# Tuning a nanobody against a GGDEF domain-containing protein

The target, from a Rhizobium mongolense GGDEF domain-containing protein: MERIGKNEPVLTLERLPLISELAMIDAAIVAYGQVSDDLHRTNSILQGLAEKDPLTGLANRRTFESYLAAVLTRPAISSPGVAIMMIDIDHFKSVNDTFGHLAGDRSLVAVANVLTSVPWQANHLAARYGGEEFVVVLEECSLEQAIERAEWLRRSVQELNIETGTGPFLRLTASVGIAVANSVSDQPPDIIARADRALYTAKKNGRNNVQVASLDIGISKAG

The starting nanobody: QVQLVESGGGLVQSGDSLRLSCTASGRTISDLAVGWYRQAPGKRRELVADIFPSGGTLYADSVKGRFTISRDNTKDTVYLQMNSLKPEDTAVYYCNADDVKTAVEYWGKGTQVTVSS

Computed backbone of the complex, before any changes:
């Protein structure tokens, strides 16, 4: 029951329940909007926690692994291919042991900031892979270009001055291992393992250098 | 003994251009990565431009489009053409040559660039 007559806009007691229902509908719409806004805010926070490292603001390891998998499954039409570099802060345990964890955290943040400032000139993702390890994936990047970007990164880290609160600035270096995915059979663990071995070689060769993964004996194994 | 000598610095006005030179003696530079760094008073030294043996170049975002690095291997010289200079570009500019295979570095003594507003 609702309308009194086509030309009678006057509200009556019989129409009060209708006005009350419209007010409740309006209140429900507003409450739904508030809940929807709260859900969007909560989802954005959860998504950020799921995708980024809270200390450095870089992508986290999970995000890196998903990104690398997606990039490696694309059709291999473009040349050059995909490069990754594994990066480790040299002597990071010694930094923490000597200057405390706050200086270690400042070191991690400073290196992350260098990673965001490198002129990658390619689609890329930089991530914190582990405690003192970082990783970068470069799309459409030749080995030569990857070496050049890694040298820019290494030289820029070398120029950092980290405040310790206890005297002169802390100086850092980083070691870098590079691998390139050239084969349709490369899977994320394979290229990660090659880059990690190159990083190990960089550390064995005196740290503060860039090493490139050697190709496996029996190169280009089918599938 | 390898020596790097920078030249071409000076005092200029905002919007002006300068060309820095870095000349090596004691070694050819064709197989070295050569970079320009700058250090403003009270700031850390920062890498602003690199040129590699391949001829590849990289620039910091703060100078991209305004600065151009080039090399002349017949003169063992690297140039930094600096256009549209800003007061923020005021710094001592250092040339660095790096043998990326051996990690041996060479540094120049620097040349002052001052940009007045």
């Amino acid at each position: 029951m609702e309308r009194i007559g086509k030309n009678e806009p006057v509200l009556t007691l019989e129409r009060l329940p209708l006005i009350s229902e419209l007010a409740m509908i309006d209140a429900a719409i507003v409450a739904y909007g508030q809940v929807s806004d709260d859900l969007h805010r909560t989802n954005s926070i959860l998504q950020g926690l799921a995708e980024k490292d809270p200390l450095t603001g870089l992508a986290n390891r999970r995000t890196f692994e998903s990104y690398l998998a997606a990039v490696l499954t694309r059709p291999a039409i473009s040349s050059p291919g995909v490069a990754i570099m594994m990066i480790d802060i040299d002597h990071f345990k010694s930094v923490n042991d000597t200057f405390g964890h706050l200086a270690g955290d400042r070191s991690l943040v400073a290196v992350a900031n260098v990673l965001t400032s490198v002129p990658w000139q390619a689609n890329h993702l930089a991530a914190r892979y582990g405690g003192e390890e970082f990783v970068v994936v470069l799309e459409e990047c030749s080995l030569e270009q990857a070496i050049e970007r890694a040298e820019w990164l290494r030289r820029s880290v070398q120029e950092l001055n980290i405040e310790t609160g206890t005297g002169p600035f802390l100086r850092l270096t980083a070691s870098v291992g590079i691998a390139v995915a050239n084969s349709v059979s490369d899977q994320p663990p394979d290229i990660i393992a090659r880059a990690d071995r190159a990083l190990y070689t960089a550390k064995k060769n005196g740290r503060n250098n860039v090493q490139v993964a050697s190709l496996d004996i029996g190169i280009s194994k089918a599938g | 003994q390898v020596q790097l000598v920078e030249s071409g610095g000076g005092l200029v006005q905002s919007g002006d251009s300068l060309r820095l030179s870095c000349t090596a003696s004691g070694r050819t530079i064709s197989d070295l990565a050569v970079g320009w760094y700058r250090q403003a008073p009270g700031k850390r030294r920062e890498l602003v431009a690199d040129i590699f043996p391949s001829g590849g170049t990289l620039y910091a975002d703060s100078v991209k489009g305004r600065f151009t690095i080039s090399r002349d291997n017949t003169k063992d010289t690297v140039y930094l053409q600096m256009n549209s200079l800003k007061p923020e570009d005021t710094a001592v500019y250092y040339c660095n040559a790096d043998d990326v295979k051996t990690a041996v570095e060479y540094w120049g003594k620097g040349t002052q660039v001052t940009v007045s507003s």

The site is mostly helical, with the target's Trp152 amid charged Glu148, Glu151, Arg154, Arg155 and Glu159. The binder meets it with its framework and its CDR2 and CDR3 loops. Numbering is sequential along each chain, and every replacement is in the binder. All structures and outcomes here are computed predictions, untested by experiment.

## Proline in place of Gly35, asparagine in place of Asp50, threonine in place of Ser54

How does this CDR1 and CDR2 mutant compare with the start, our first parent sequence?

Result: It ranks far worse, with no reliable pose. Neutral asparagine cannot keep Asp50's salt bridge to target Arg155, one possible cause.

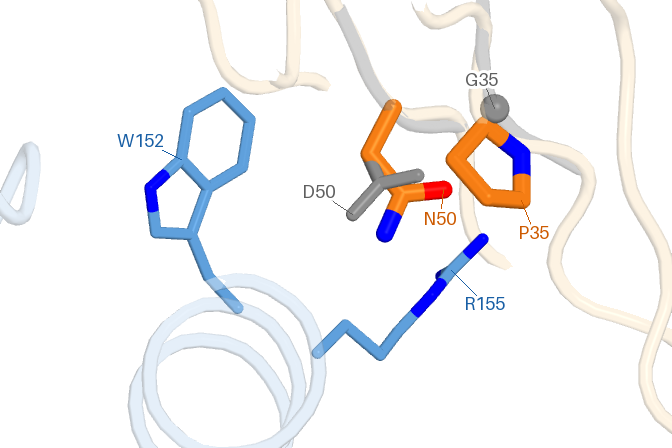
Asn50 and Pro35 overlaid on the parent pose near target Trp152 and Arg155, with old side chains gray, new ones orange and target residues blue. Only one of the repeated predictions is pictured each time, with dashes for its possible hydrogen bonds; only those that persist from model to model count as bonds in the text.

## Tyrosine in place of Phe52, proline in place of Gly56, alanine in place of Asn96

What do these CDR2 and CDR3 replacements do?

Result: They are predicted to impair binding greatly, leaving the pose uncertain. Alanine cannot make Asn96's hydrogen bond to target Arg155, though either CDR2 change could also contribute.

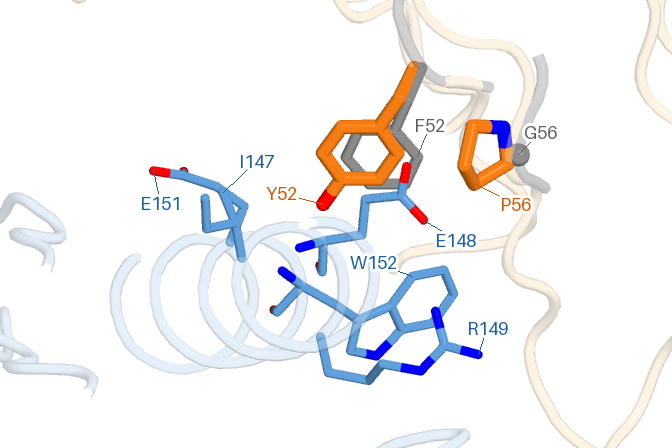
Tyr52 and Pro56 overlaid on the parent pose near target Glu148 and Trp152.

## Methionine in place of Gly56, aspartate in place of both Tyr59 and Asn96

Do added bulk and negative charge help?

Result: The mutant ranks far worse and cannot be placed confidently. Gly56 and Tyr59 only graze the target, while Asn96 hydrogen-bonds to its Arg155; these contacts single out no cause.

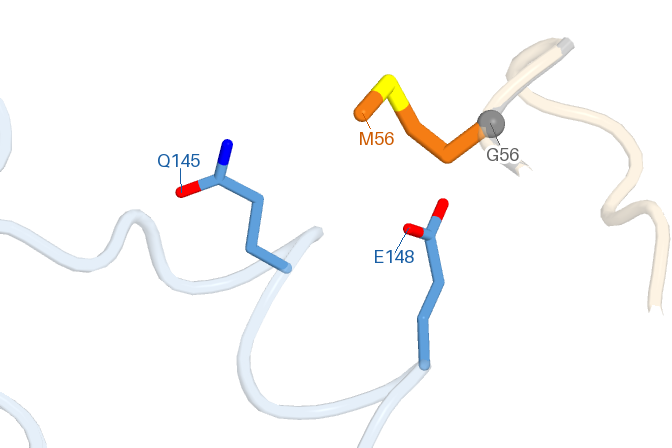
Met56 overlaid on the parent pose near target Gln145 and Glu148.

## Glutamine in place of Leu58

Does a polar side chain suit this CDR2 position?

Result: Predicted binding is severely impaired, with no dependable pose. Leu58 rests against target Pro119, Glu148, Arg149 and Trp152, and an amide probably suits their nonpolar portions poorly.

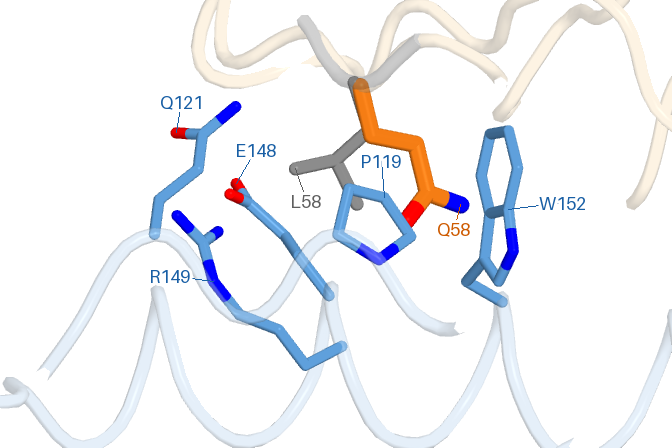
Gln58 overlaid on the parent pose near target Pro119 and Trp152.

## Lysine in place of Phe52

What about a positive charge in CDR2?

Result: This ranks far worse, and the pose becomes uncertain. Phe52 lies against target Glu148. Lysine could in principle pair with that acid, but the ring's broad packing surface seems to matter more.

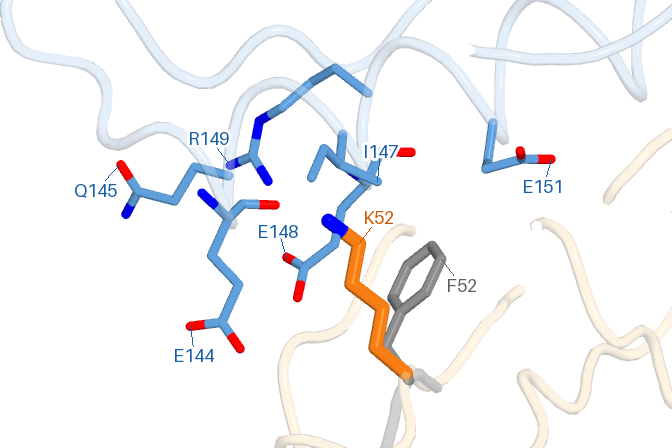
Lys52 overlaid on the parent pose near target Glu148 and Glu151.

## Lysine in place of Ser54, methionine in place of Tyr59, tyrosine in place of Val100

How does this combination across CDR2 and CDR3 fare?

Result: It ranks far worse, without a trustworthy pose. Ser54 hydrogen-bonds to target Glu148 and Val100 touches target Glu151; larger side chains may crowd either spot.

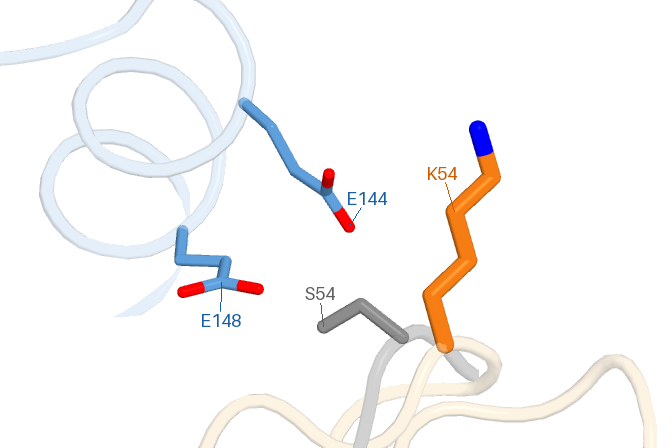
Lysine in place of Ser54, near target Glu144 and Glu148.

## Methionine in place of Leu58

Can another hydrophobic side chain serve here?

Result: Methionine is predicted to impair binding greatly. It meets the same target residues as leucine, so the contacts do not explain this. Taken with glutamine's outcome, it suggests that leucine's branched shape matters.

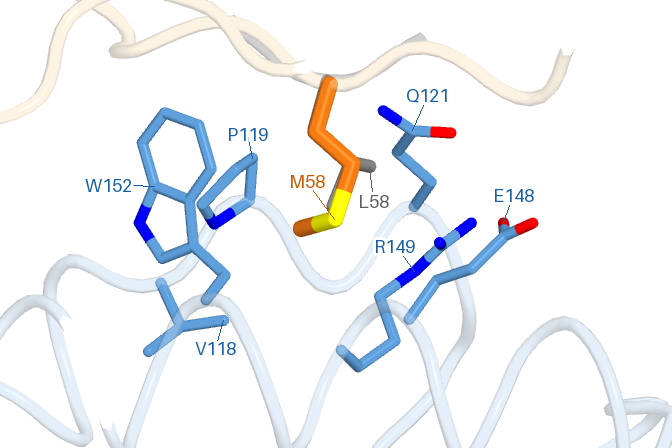
Methionine in place of Leu58, near target Pro119, Arg149 and Trp152.

## Histidine in place of Val100, leucine in place of Ala103, aspartate in place of Glu105

What follows from reworking CDR3 alone?

Result: The mutant ranks better and becomes the parent sequence. His100 keeps valine's contact with target Glu151, Leu103 newly brushes target Asn208 and Asn209, and the shorter Asp105 loses a hydrogen bond to target Gln158. Leucine's reach may help, but its effect is not isolated.

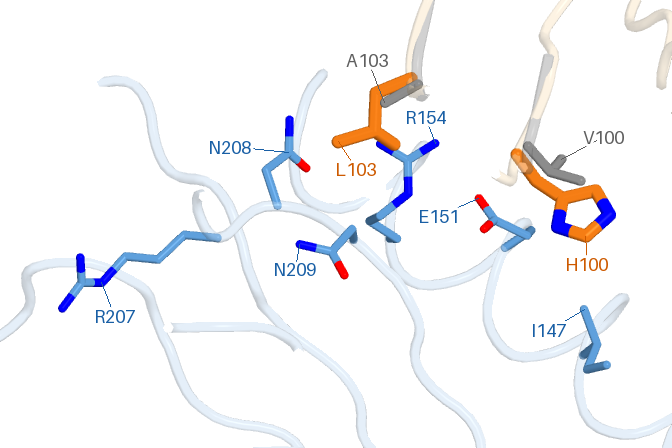
His100 and Leu103 near target Glu151, Asn208 and Asn209.

## Asparagine in place of both Phe52 and Tyr59, arginine in place of Leu58

Does a more polar CDR2 suit the site?

Result: It ranks far worse, and no pose is convincing. Losing Phe52's packing against target Glu148 and Leu58's against target Trp152 is a likely cause, consistent with the single replacements.

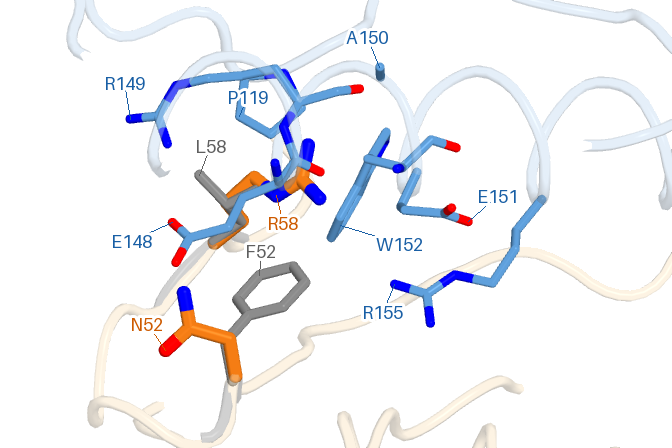
Arg58 and Asn52 overlaid on the parent pose near target Glu148 and Trp152.

## Asparagine in place of Gly56

What happens when this CDR2 glycine gains an amide side chain?

Result: Binding is predicted to improve, and Asn56 joins the parent sequence. Where glycine only grazes target Glu148, asparagine lies against it and donates a hydrogen bond. That apparently outweighs binder Leu58 losing contact with the same glutamate.

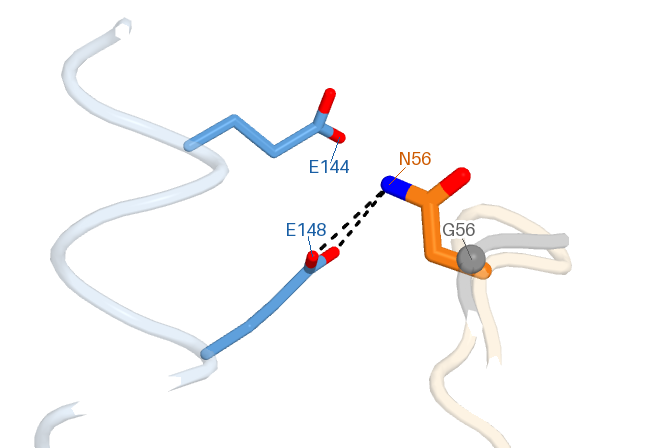
Asparagine in place of Gly56, near target Glu144 and Glu148.

## Proline in place of Ser54, isoleucine in place of His100, asparagine in place of Leu103

How do CDR2 and CDR3 take these replacements?

Result: The mutant ranks far worse, its placement unresolved. Proline lacks the hydroxyl that Ser54 offers target Glu148, and asparagine may disturb the packing Leu103 now makes against target Asn209.

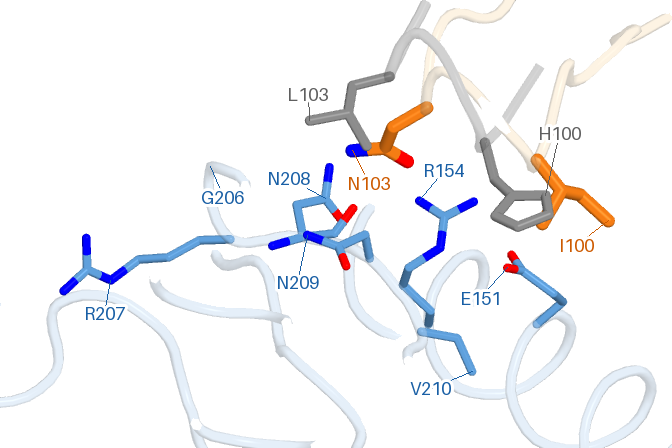
Asn103 and Ile100 overlaid on the parent pose near target Glu151 and Asn209.

## Glutamate in place of both Ala33 and Asp98, histidine in place of Phe52

What comes of one change in each CDR?

Result: Predicted binding is sharply impaired, with no reliable pose. Ala33 skims target Arg155, and Asp98 forms salt bridges with target Arg154 and Arg155. Longer acids may fit poorly there, though losing Phe52 could suffice.

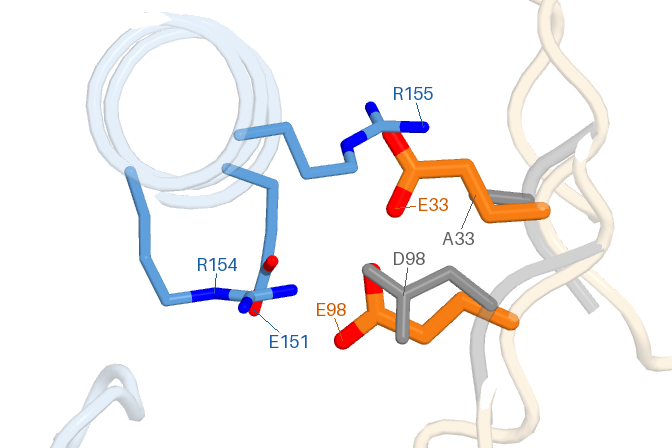
Glu98 and Glu33 overlaid on the parent pose near target Arg154 and Arg155.

## Tyrosine in place of Ser54, methionine in place of Tyr59, glutamine in place of Asp98

Does reshaping CDR2 while removing a CDR3 charge help?

Result: This ranks far worse and yields no firm pose. Glutamine gives up Asp98's salt bridges, and tyrosine may be too large to reproduce Ser54's hydrogen bond to target Glu148.

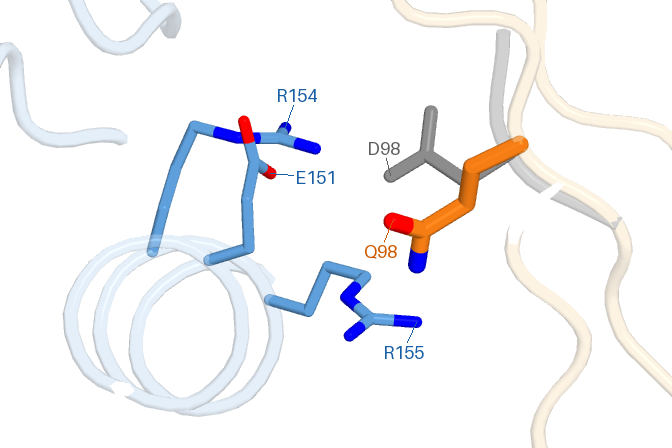
Gln98 overlaid on the parent pose near target Glu151, Arg154 and Arg155.

## Leucine in place of Asp98

Does a nonpolar side chain suit this CDR3 position?

Result: The mutant ranks worse and is set aside. Leucine removes a negative charge close to target Glu151, but loses the salt bridges to target Arg154 and Arg155. It only skims these residues, probably too little to compensate.

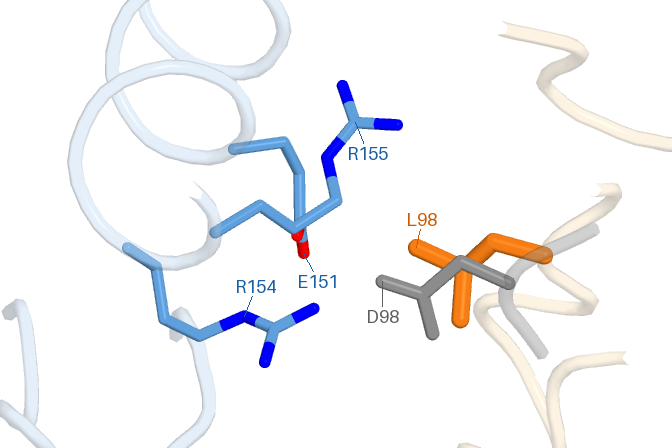
Leucine in place of Asp98, near target Glu151, Arg154 and Arg155.

## Arginine in place of Asn56, glutamate in place of Thr57, proline in place of His100

What do new CDR2 charges and a CDR3 proline bring?

Result: They are predicted to impair binding greatly, and the pose is unclear. Arginine may overshoot Asn56's partner, target Glu148, while proline may distort the loop beside target Glu151.

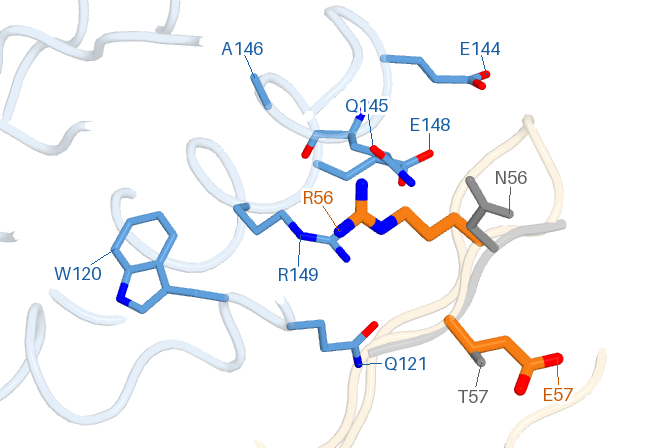
Arg56 and Glu57 overlaid on the parent pose near target Gln121 and Glu148.

## Serine in place of Thr28, leucine in place of both Asp98 and His100

How do two CDR3 leucines fare alongside a CDR1 change?

Result: The mutant ranks better, and all three replacements are kept. Leu98 now settles against target Arg155, and Leu100 takes over histidine's contact with target Glu151. Neither Thr28 nor Ser28 steadily touches the target. Since Leu98 alone ranks worse, its companions make the difference; plausibly Leu100 helps it cover the nonpolar stems of the target's charged side chains.

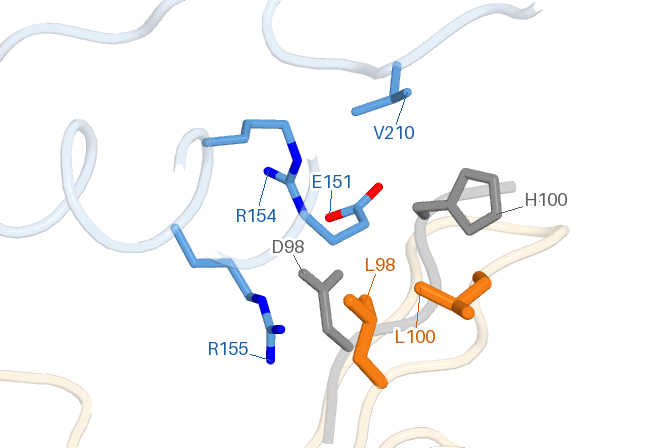
Leu98 and Leu100 near target Glu151, Arg154 and Arg155.

## What this target wants from a binder

That last mutant is the best overall, ranking far better than the start, with a confidently predicted interface. It carries Ser28, Asn56, Leu98, Leu100, Leu103 and Asp105.

Its sequence: QVQLVESGGGLVQSGDSLRLSCTASGRSISDLAVGWYRQAPGKRRELVADIFPSGNTLYADSVKGRFTISRDNTKDTVYLQMNSLKPEDTAVYYCNALDLKTLVDYWGKGTQVTVSS

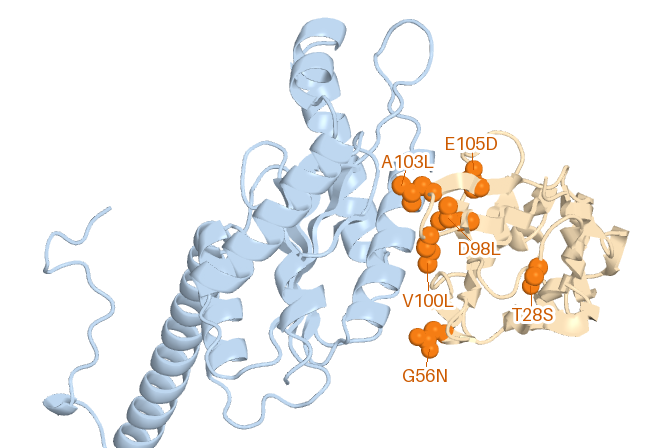
The final complex, target pale blue and binder pale orange, with side chains that differ from the start as orange spheres.

The predictions favor nonpolar cover for target Trp152, supplied by binder Leu47, Leu58 and Ala60. Around target Glu148, they favor the binder's Phe52 ring and compact hydrogen-bond donors, Ser54 and Asn56. Salt bridges persist from binder Asp50 to target Arg155 and from binder Arg45 to target Glu159, though neither is tested alone. In CDR3, the favored design pairs Leu98 with Leu100 over target Arg155 and Glu151, with Leu103 reaching target Asn209.

The predictions argue against replacing binder Leu58, even with methionine, trading Phe52 for lysine, or giving up Asp98's salt bridges without gaining packing. Every mutant with a new proline also ranks far worse, though always alongside other changes. Charged as this site is, the predictions seem to favor close fit over simply adding opposite charges.